# Nanobody replacements against an enoyl-CoA hydratase/isomerase

The target was an enoyl-CoA hydratase/isomerase family protein from Planctomycetia.

Target sequence: MKNIIEVRKDVPSGTIVINNPASSNALTAFGLVQLREALDDLHQEKNVRAVILTGSQHIFCSGTDLKQLQSSLDSEQMLSEHQDTELLAELLMAMLRFPKPIIAALNGPAIGSGLALALAADFIIATETATLQCPEIHRGLVPGLTLGLLDFRMGGSIAARFGLLGAAMTPTEGKQLGLVHDIVDEELVWARAHQLAVDLAHGSAQAQQMCKRLLNETIAERLETTLTLGAAMVAASRTTSHATEGINAYLEKRSPEWD

Starting nanobody, numbered sequentially: QVQLQESGGGLVQAGGSLRLSCAASRSINGFDDLNWYRQPPGMQRELVATIDIVDFTFYADSVKGRFTISRDRARNTVYLQMNSLKPEDTGVYYCNAEGGPSILSGYKDYWGQGTQVTVSS

In silico complex, binder last:
């Protein structure tokens, strides 16, 4: 197994790069563990004042590998899929509770659970190609973790458009709705995120930790319960005949037949 | 508005190769699907190949193993490498960029003007 998480330390930023280009930066259980370890590493670096999360090349994160998920459903390996969903829920919670600001630098599309990673960050800097997409409903799946974070960041009306309609959001739309902090040219996305880290470094780290706790833990008293339920709903949705049909239809580039 | 322009078509002998290109006037990297369709003479337009937003590829059975779809994200260009061409591959080839409904706007579906491919025996 290759490491798919790279860490770079350019004080005052520490950068975590999802580098799994063969799968379009899809999340794996190994990658989730490495991502958590990278957060812990950057926490211990006192001169790192903000964490930048980004993808390699032209995609931020494609989420779950549907080809691999299709194989799991056929082989009855459903317990490992439950555990992977729980690992992601734990990571998202760790990001929301992380004592330093996290900046998602969307170098390209953020899809499914990749969108959940972006939503767990405190700031989003995006290139114009960074479509935010939650396509699970078209796959017979439930975006259980992503949906809770969408509601937290943007409210239930917008969350319904993602979860029930399977809508996408352009970075321009995300900025209009207050989710995306800034939009820059693709080659500048890391540099802009780093500049934000420099700006954050002018403030008190302790005060910023307290503010982030107030924002996320006071308002988000139900988030842990919501993410736990969301993980269970993701796992349950994967056991249905609609999930089997939806995944197959996507991989075959045909319309699903929900009967 | 996105404008798509195909190029690289032409006349080729059976067994030969062509590479089609589709240049976009604006970024197409965020679209759900980038497709090549073809319309054989007197027939309906049919899907040939797809590359999606996360670079997953799909090929019609009739071209599998002979055609390769690819993209250059920096140049906003989609390619179709067509090898081992047969007379049955003759038709007008269309580039298509397709996106589902967005949070604030509707469905997006853009087509090029097409490029003729003719495969002689």
């Amino acid at each position: 197994m290759k490491n798919i998480i790279e860490v770079r330390k350019d004080v005052p930023s520490g950068t975590i790069v999802i580098n799994n280009p063969a799968s379009s930066n899809a999340l794996t259980a190994f990658g989730l563990v490495q991502l958590r370890e990278a957060l812990d590493d950057l926490h211990q670096e006192k001169n790192v004042r903000a964490v930048i999360l980004t993808g390699s090349q032209h995609i931020f994160c494609s989420g779950t590998d549907l080809k691999q998920l299709q194989s799991s459903l056929d082989s009855e390996q459903m317990l490992s899929e439950h555990q992977d969903t729980e690992l992601l829920a734990e990571l998202l919670m760790a990001m929301l509770r992380f004592p330093k600001p996290i900046i998602a630098a969307l170098n390209g599309p953020a899809i499914g659970s990749g969108l959940a990673l972006a939503l767990a960050a405190d700031f989003i800097i995006a290139t114009e190609t960074a479509t935010l997409q939650c396509p699970e409903i078209h796959r017979g799946l439930v975006p259980g973790l992503t949906l809770g974070l969408l509601d937290f960041r943007m409210g239930g009306s917008i969350a319904a458009r993602f979860g029930l309609l399977g809508a996408a959001m352009t970075p321009t739309e995300g900025k209009q709705l207050g989710l995306v902090h800034d939009i820059v040219d693709e080659e500048l996305v890391w540099a802009r995120a780093h500049q934000l880290a420099v700006d954050l470094a002018h403030g008190s780290a302790q005060a910023q930790q307290m503010c982030k706790r107030l924002l996320n833990e006071t308002i988000a008293e139900r988030l842990e319960t919501t993410l736990t339920l969301g993980a269970a709903m993701v796992a349950a949705s994967r056991t249905t005949s609609h999930a089997t049909e939806g995944i197959n239809a996507y991989l075959e580039k045909r319309s699903p037949e929900w009967d | 508005q996105v404008q798509l322009q195909e190029s690289g078509g032409g006349l080729v002998q059976a067994g030969g190769s062509l590479r089609l290109s589709c240049a976009a006037s604006r970024s197409i990297n965020g679209f759900d699907d980038l497709n090549w369709y073809r319309q054989p003479p007197g027939m309906q337009r049919e899907l040939v190949a797809t590359i999606d937003i996360v670079d997953f590829t799909f090929y019609a059975d009739s071209v599998k193993g002979r055609f390769t779809i690819s993209r250059d994200r920096a140049r906003n260009t989609v390619y179709l490498q067509m090898n081992s061409l047969k007379p049955e591959d003759t038709g007008v080839y269309y580039c298509n960029a397709e996106g589902g409904p967005s949070i604030l706007s509707g469905y997006k579906d853009y087509w090029g003007q097409g490029t003729q491919v003719t495969v002689s025996s």

All structures and binding changes described here were computed, and none was observed experimentally.

## CDR3 and its CDR2 neighbours

The first design combined F to H at position 56 with S to G at position 102, and predicted affinity fell. F56 had rested against target Y250 and L251, whereas histidine only grazed Y250. Glycine gave up the serine's hydrogen bond to target E173, although its backbone bonded with target A168. Either loss could have mattered, and the starting nanobody remained the incumbent.

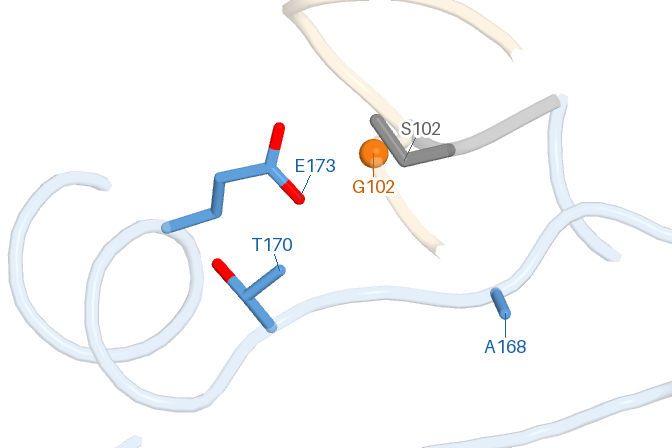
S to G at position 102 near target A168, T170 and E173, with the old side chain in gray, the new in orange and target residues in blue. In every panel, a dashed line is a polar contact in that particular model; the discussion ignores those that don't recur across predictions.

With I to V at position 103 and L to D at position 104, predicted affinity was about the same. I103 had lain against target I158, R161, F162, M169 and E173, with backbone bonds to R161 and A168. Valine kept only R161, and aspartate lost the leucine's contact with E173. The contacts did not explain why this cost so little. Neither replacement was kept.

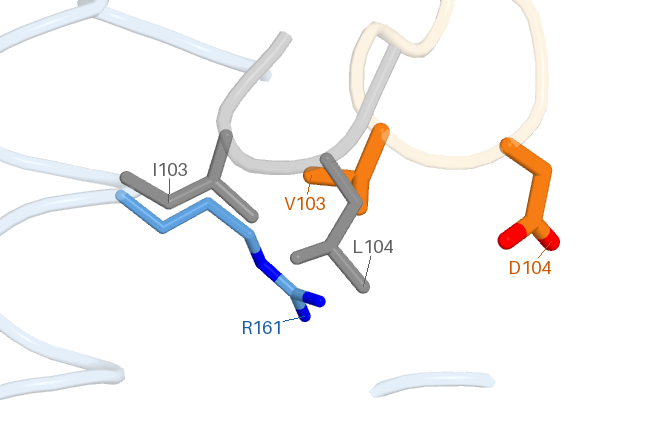
I to V at position 103 and L to D at position 104 near target R161, with the old binder overlaid on the new pose.

E to D at position 98 also left predicted affinity essentially unchanged. Neither acid made lasting contact with the target, so shortening the side chain probably mattered little. The incumbent stayed.

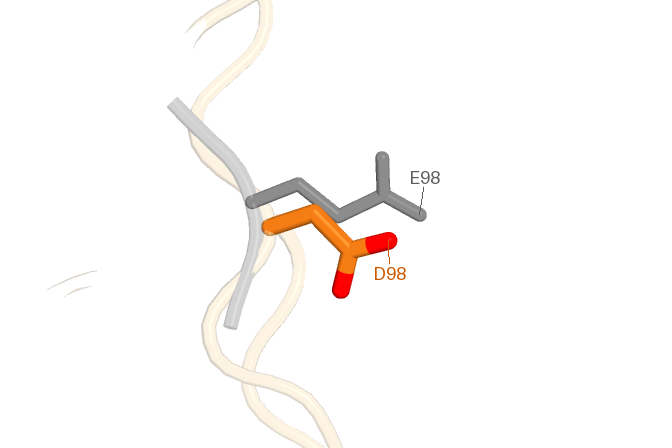
E to D at position 98, with no target residue near enough to draw.

A design pairing D to E at position 52 with I to Q at position 103 was predicted to bind more weakly and was dropped. It could not be placed reliably on the target, leaving its contacts unknown. Lengthening D52 may have disturbed its hydrogen bond to target Y250, but the glutamine could also have contributed.

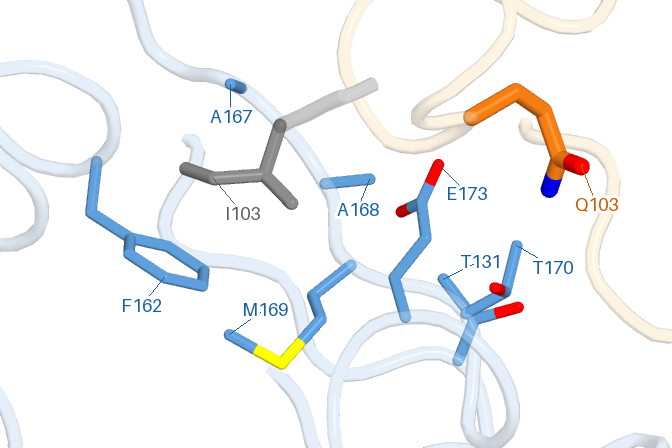
I to Q at position 103, overlaid on the earlier design's pose near target F162, M169 and E173.

Next came T to V at position 50, G to L at position 100 and K to Y at position 108. Predicted affinity rose, and this design became the incumbent. G100 had made no stable contact, but leucine reached target Q133, P135, A167 and A168. Position 50 stayed against target K253, position 108 stayed clear of the target, and binder D32 traded a hydrogen bond with target Q133 for a salt bridge with target R139. New hydrophobic packing at 100 was a plausible explanation, though it was not tested alone.

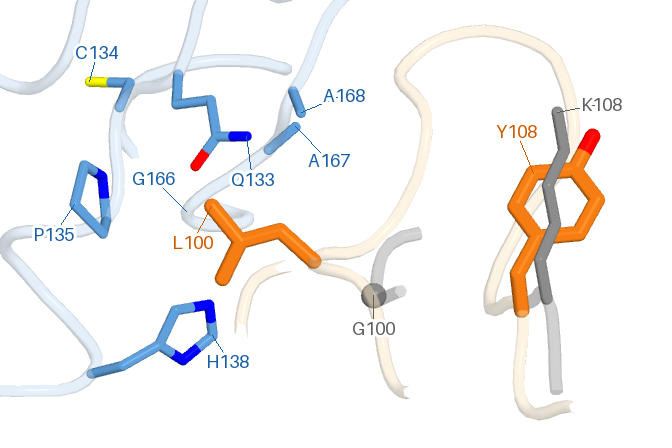
G to L at position 100 and K to Y at position 108, with target Q133, P135, A167 and A168.

## The CDR2 contact patch

Predicted affinity fell sharply with V to D at position 54, F to Y at position 58 and I to Y at position 103, and all were discarded. No trustworthy pose emerged. In the incumbent, V54 had touched target S24, F58 had leaned on target E252 and K253, and I103 had sat against target F162, A167 and M169. A partly buried charge at 54 or crowding by either tyrosine might have been responsible.

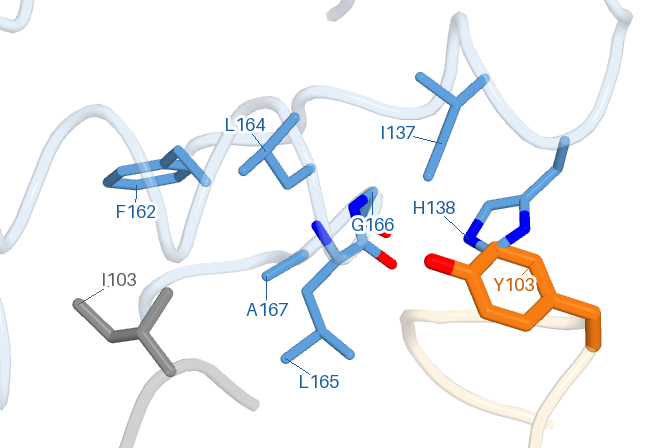
I to Y at position 103, overlaid on the earlier design's pose near target H138, F162 and L165.

On its own, I to V at position 53 was expected to enhance affinity, giving a new incumbent. Isoleucine had touched target P109 and I111, while valine touched only P109. Meanwhile binder L100 gained target H138, binder P101 gained target G166, and the salt bridge from binder D32 disappeared. One methyl group less may have let the loops settle more comfortably while keeping the patch nonpolar.

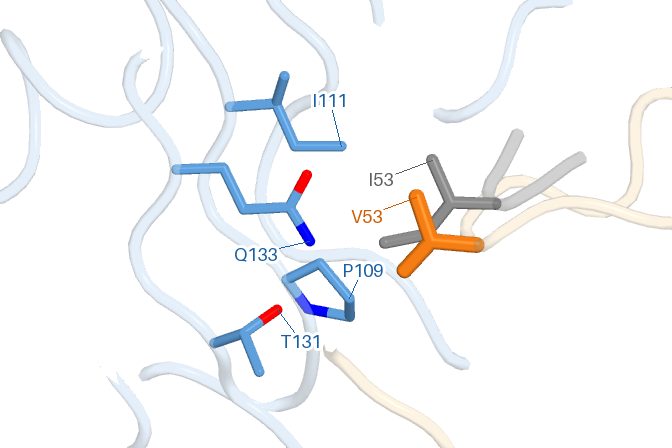
I to V at position 53 beside target P109, I111, T131 and Q133.

## Around the CDR3 tip

F to V at position 31 together with I to T at position 103 lowered predicted affinity and was not retained. Position 31 made no persistent target contact either way. Threonine merely brushed target E173, losing the isoleucine's packing and backbone bonds. Since valine at 103 had shed similar contacts without an evident penalty, a change in the support F31 gave CDR1 was also possible.

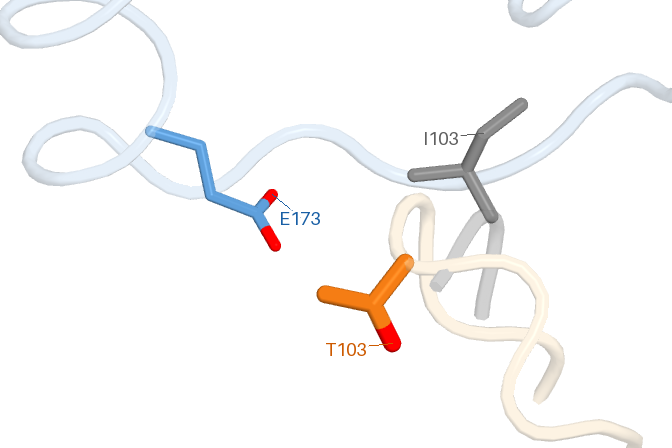
I to T at position 103 near target E173, with the old binder overlaid on the new pose.

The design with only P to W at position 101 was predicted to bind more weakly than the incumbent. Proline had fitted against target L165, G166 and A167, its backbone hydrogen-bonded to that of A168. Tryptophan hardly reached A168, and binder L100 lost target Q133 and P135. Proline was kept, its compact, rigid ring apparently helping to position its neighbour.

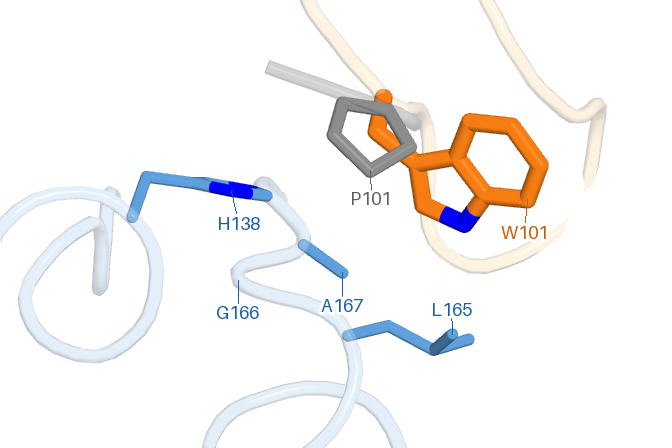
P to W at position 101 near target H138, L165, G166 and A167.

For V to E at position 53 plus P to A at position 101, predicted affinity was far lower, so the incumbent stood. Glutamate kept target P109, added I111 and hydrogen-bonded to Q133, but may have paid heavily for bringing charge onto a nonpolar patch. Alanine preserved the backbone bond to target A168 without the proline's packing, and binder L100 lost target P135, H138 and A167.

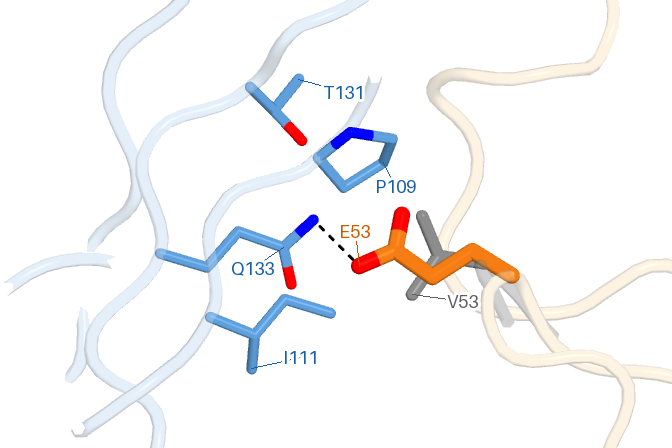
V to E at position 53 beside target P109, I111, T131 and Q133.

P to Y at position 101 with S to H at position 102 was expected to reduce affinity and was set aside. Tyrosine retained much of the proline's contact, but histidine lost the serine's hydrogen bond to target E173. Binder L100 again left target P135, H138 and A167. Large or small, every substitute for proline had coincided with lost packing at 100, suggesting that loop shape mattered.

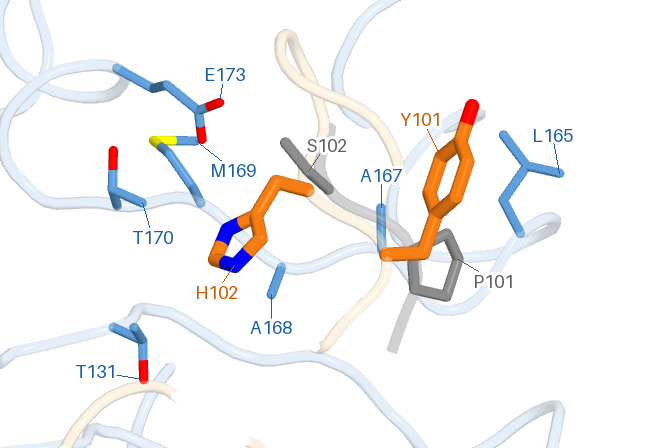
P to Y at position 101 and S to H at position 102 near target L165, A168 and E173.

## The CDR3 flanks and the interface edges

Predicted affinity fell with F to E at position 31 and L to H at position 104, leaving the incumbent in place. Position 31 again stayed off the target. Leucine had touched target E173 and L177, and histidine kept only E173. Because aspartate had earlier been tolerated at 104, removing F31 was a reasonable suspect, though unproven.

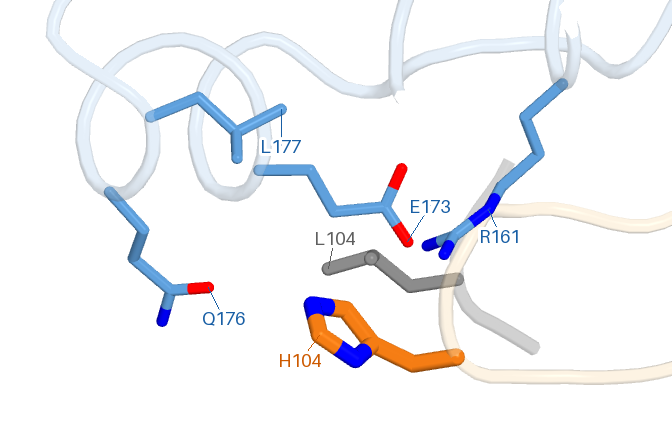
L to H at position 104 near target R161, E173, Q176 and L177.

Combining I to R at position 103 with S to G at position 105 made no appreciable difference to predicted affinity, and neither was adopted from this design. Arginine only skimmed target T170 and E173, and glycine lost the serine's faint contact with E173. The pose shifted, with binder N29 and D32 gaining hydrogen bonds to target T131 and Q133, respectively. These may have offset the lost isoleucine contacts.

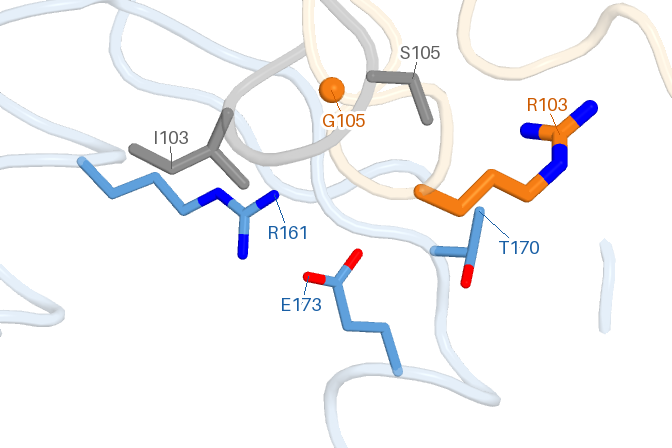
I to R at position 103 and S to G at position 105 near target R161, T170 and E173, with the old binder overlaid on the new pose.

With F to N at position 58 and L to Y at position 104, the design was predicted to bind more tightly and became the incumbent. Locally, the contacts offered little explanation: asparagine lost the phenylalanine's packing on target E252 and K253, and tyrosine kept target E173 but not L177. The benefit may have arisen elsewhere, as binder N29 and D32 formed those same hydrogen bonds and V53 reached target T131.

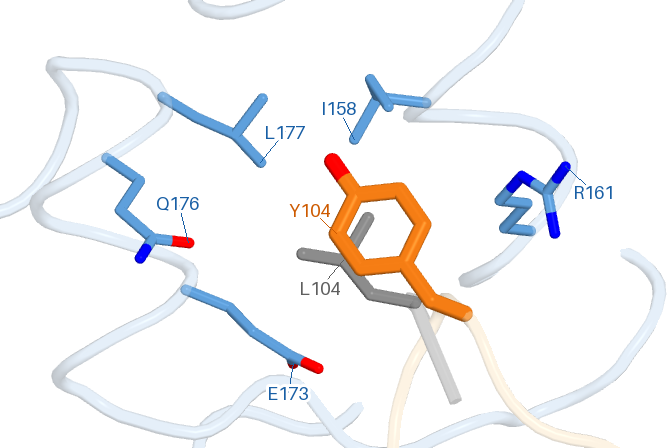
L to Y at position 104 near target I158, R161, E173 and L177.

L to M at position 100 with S to G at position 105 raised predicted affinity, and both were carried forward. Methionine matched the leucine's packing on target L165 and A167 and its backbone bond to A168. Glycine lightly touched target R161, where serine had no stable contact. Binder S102 gained a backbone bond to target A168, and binder I103 gained packing and a backbone bond with target E173. Added flexibility may have helped CDR3 seat itself, though the replacements were not separated.

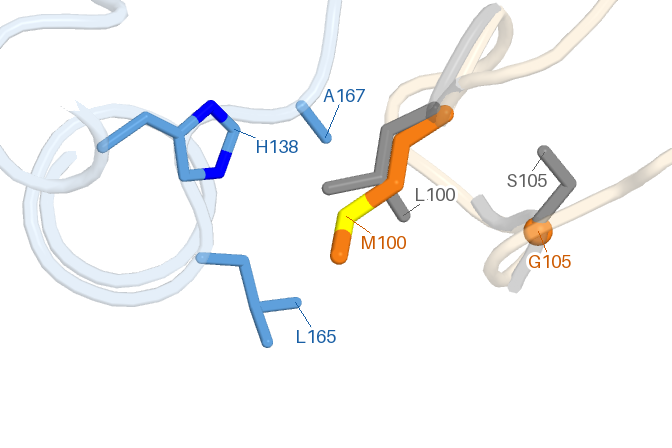
L to M at position 100 and S to G at position 105 near target H138, L165 and A167, with the old binder overlaid on the new pose.

## The whole interface

That design was the best overall, with a confidently modelled interface and much higher predicted affinity than the start. It carried V50, V53, N58, M100, Y104, G105 and Y108.

Its sequence: QVQLQESGGGLVQAGGSLRLSCAASRSINGFDDLNWYRQPPGMQRELVAVIDVVDFTNYADSVKGRFTISRDRARNTVYLQMNSLKPEDTGVYYCNAEGMPSIYGGYYDYWGQGTQVTVSS

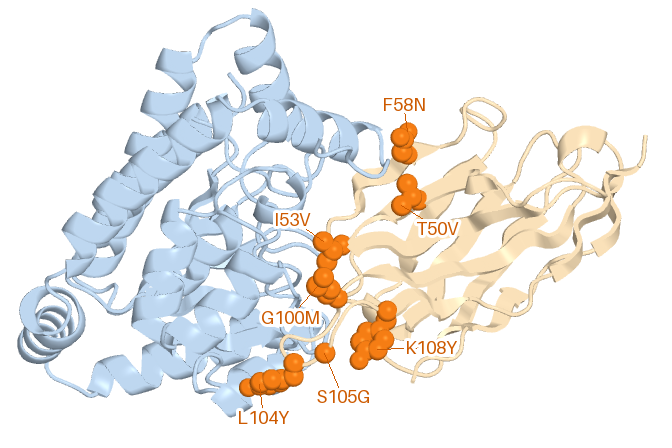
The final complex, with the target pale blue, the binder pale orange and side chains differing from the start as orange spheres.

In CDR3, the predictions favored a flexible hydrophobic side chain at 100 against target L165 and A167, proline at 101, and serine at 102 bonding to target E173. Binder residues 100, 102 and 103 all made backbone bonds with target A168. I103 covered target F162 and M169, although designs with valine or arginine there held level. In the final model, binder Y104 lay against target E173 and L177.

In CDR2, they favored small nonpolar residues at 53 and 54 around target P109 and I111, an aromatic at 56 against target Y250 and L251, and aspartate at 52, which joined binder D33 in pairing with target K253. Binder N58 ultimately hydrogen-bonded to the backbone of target E252, while N29 and D32 in CDR1 supplied polar contacts to target T131 and Q133.

The predictions argued most clearly against replacing binder P101. Acids at 53 or 54 and the loss of F31 also looked best avoided, though those were only tested alongside other replacements.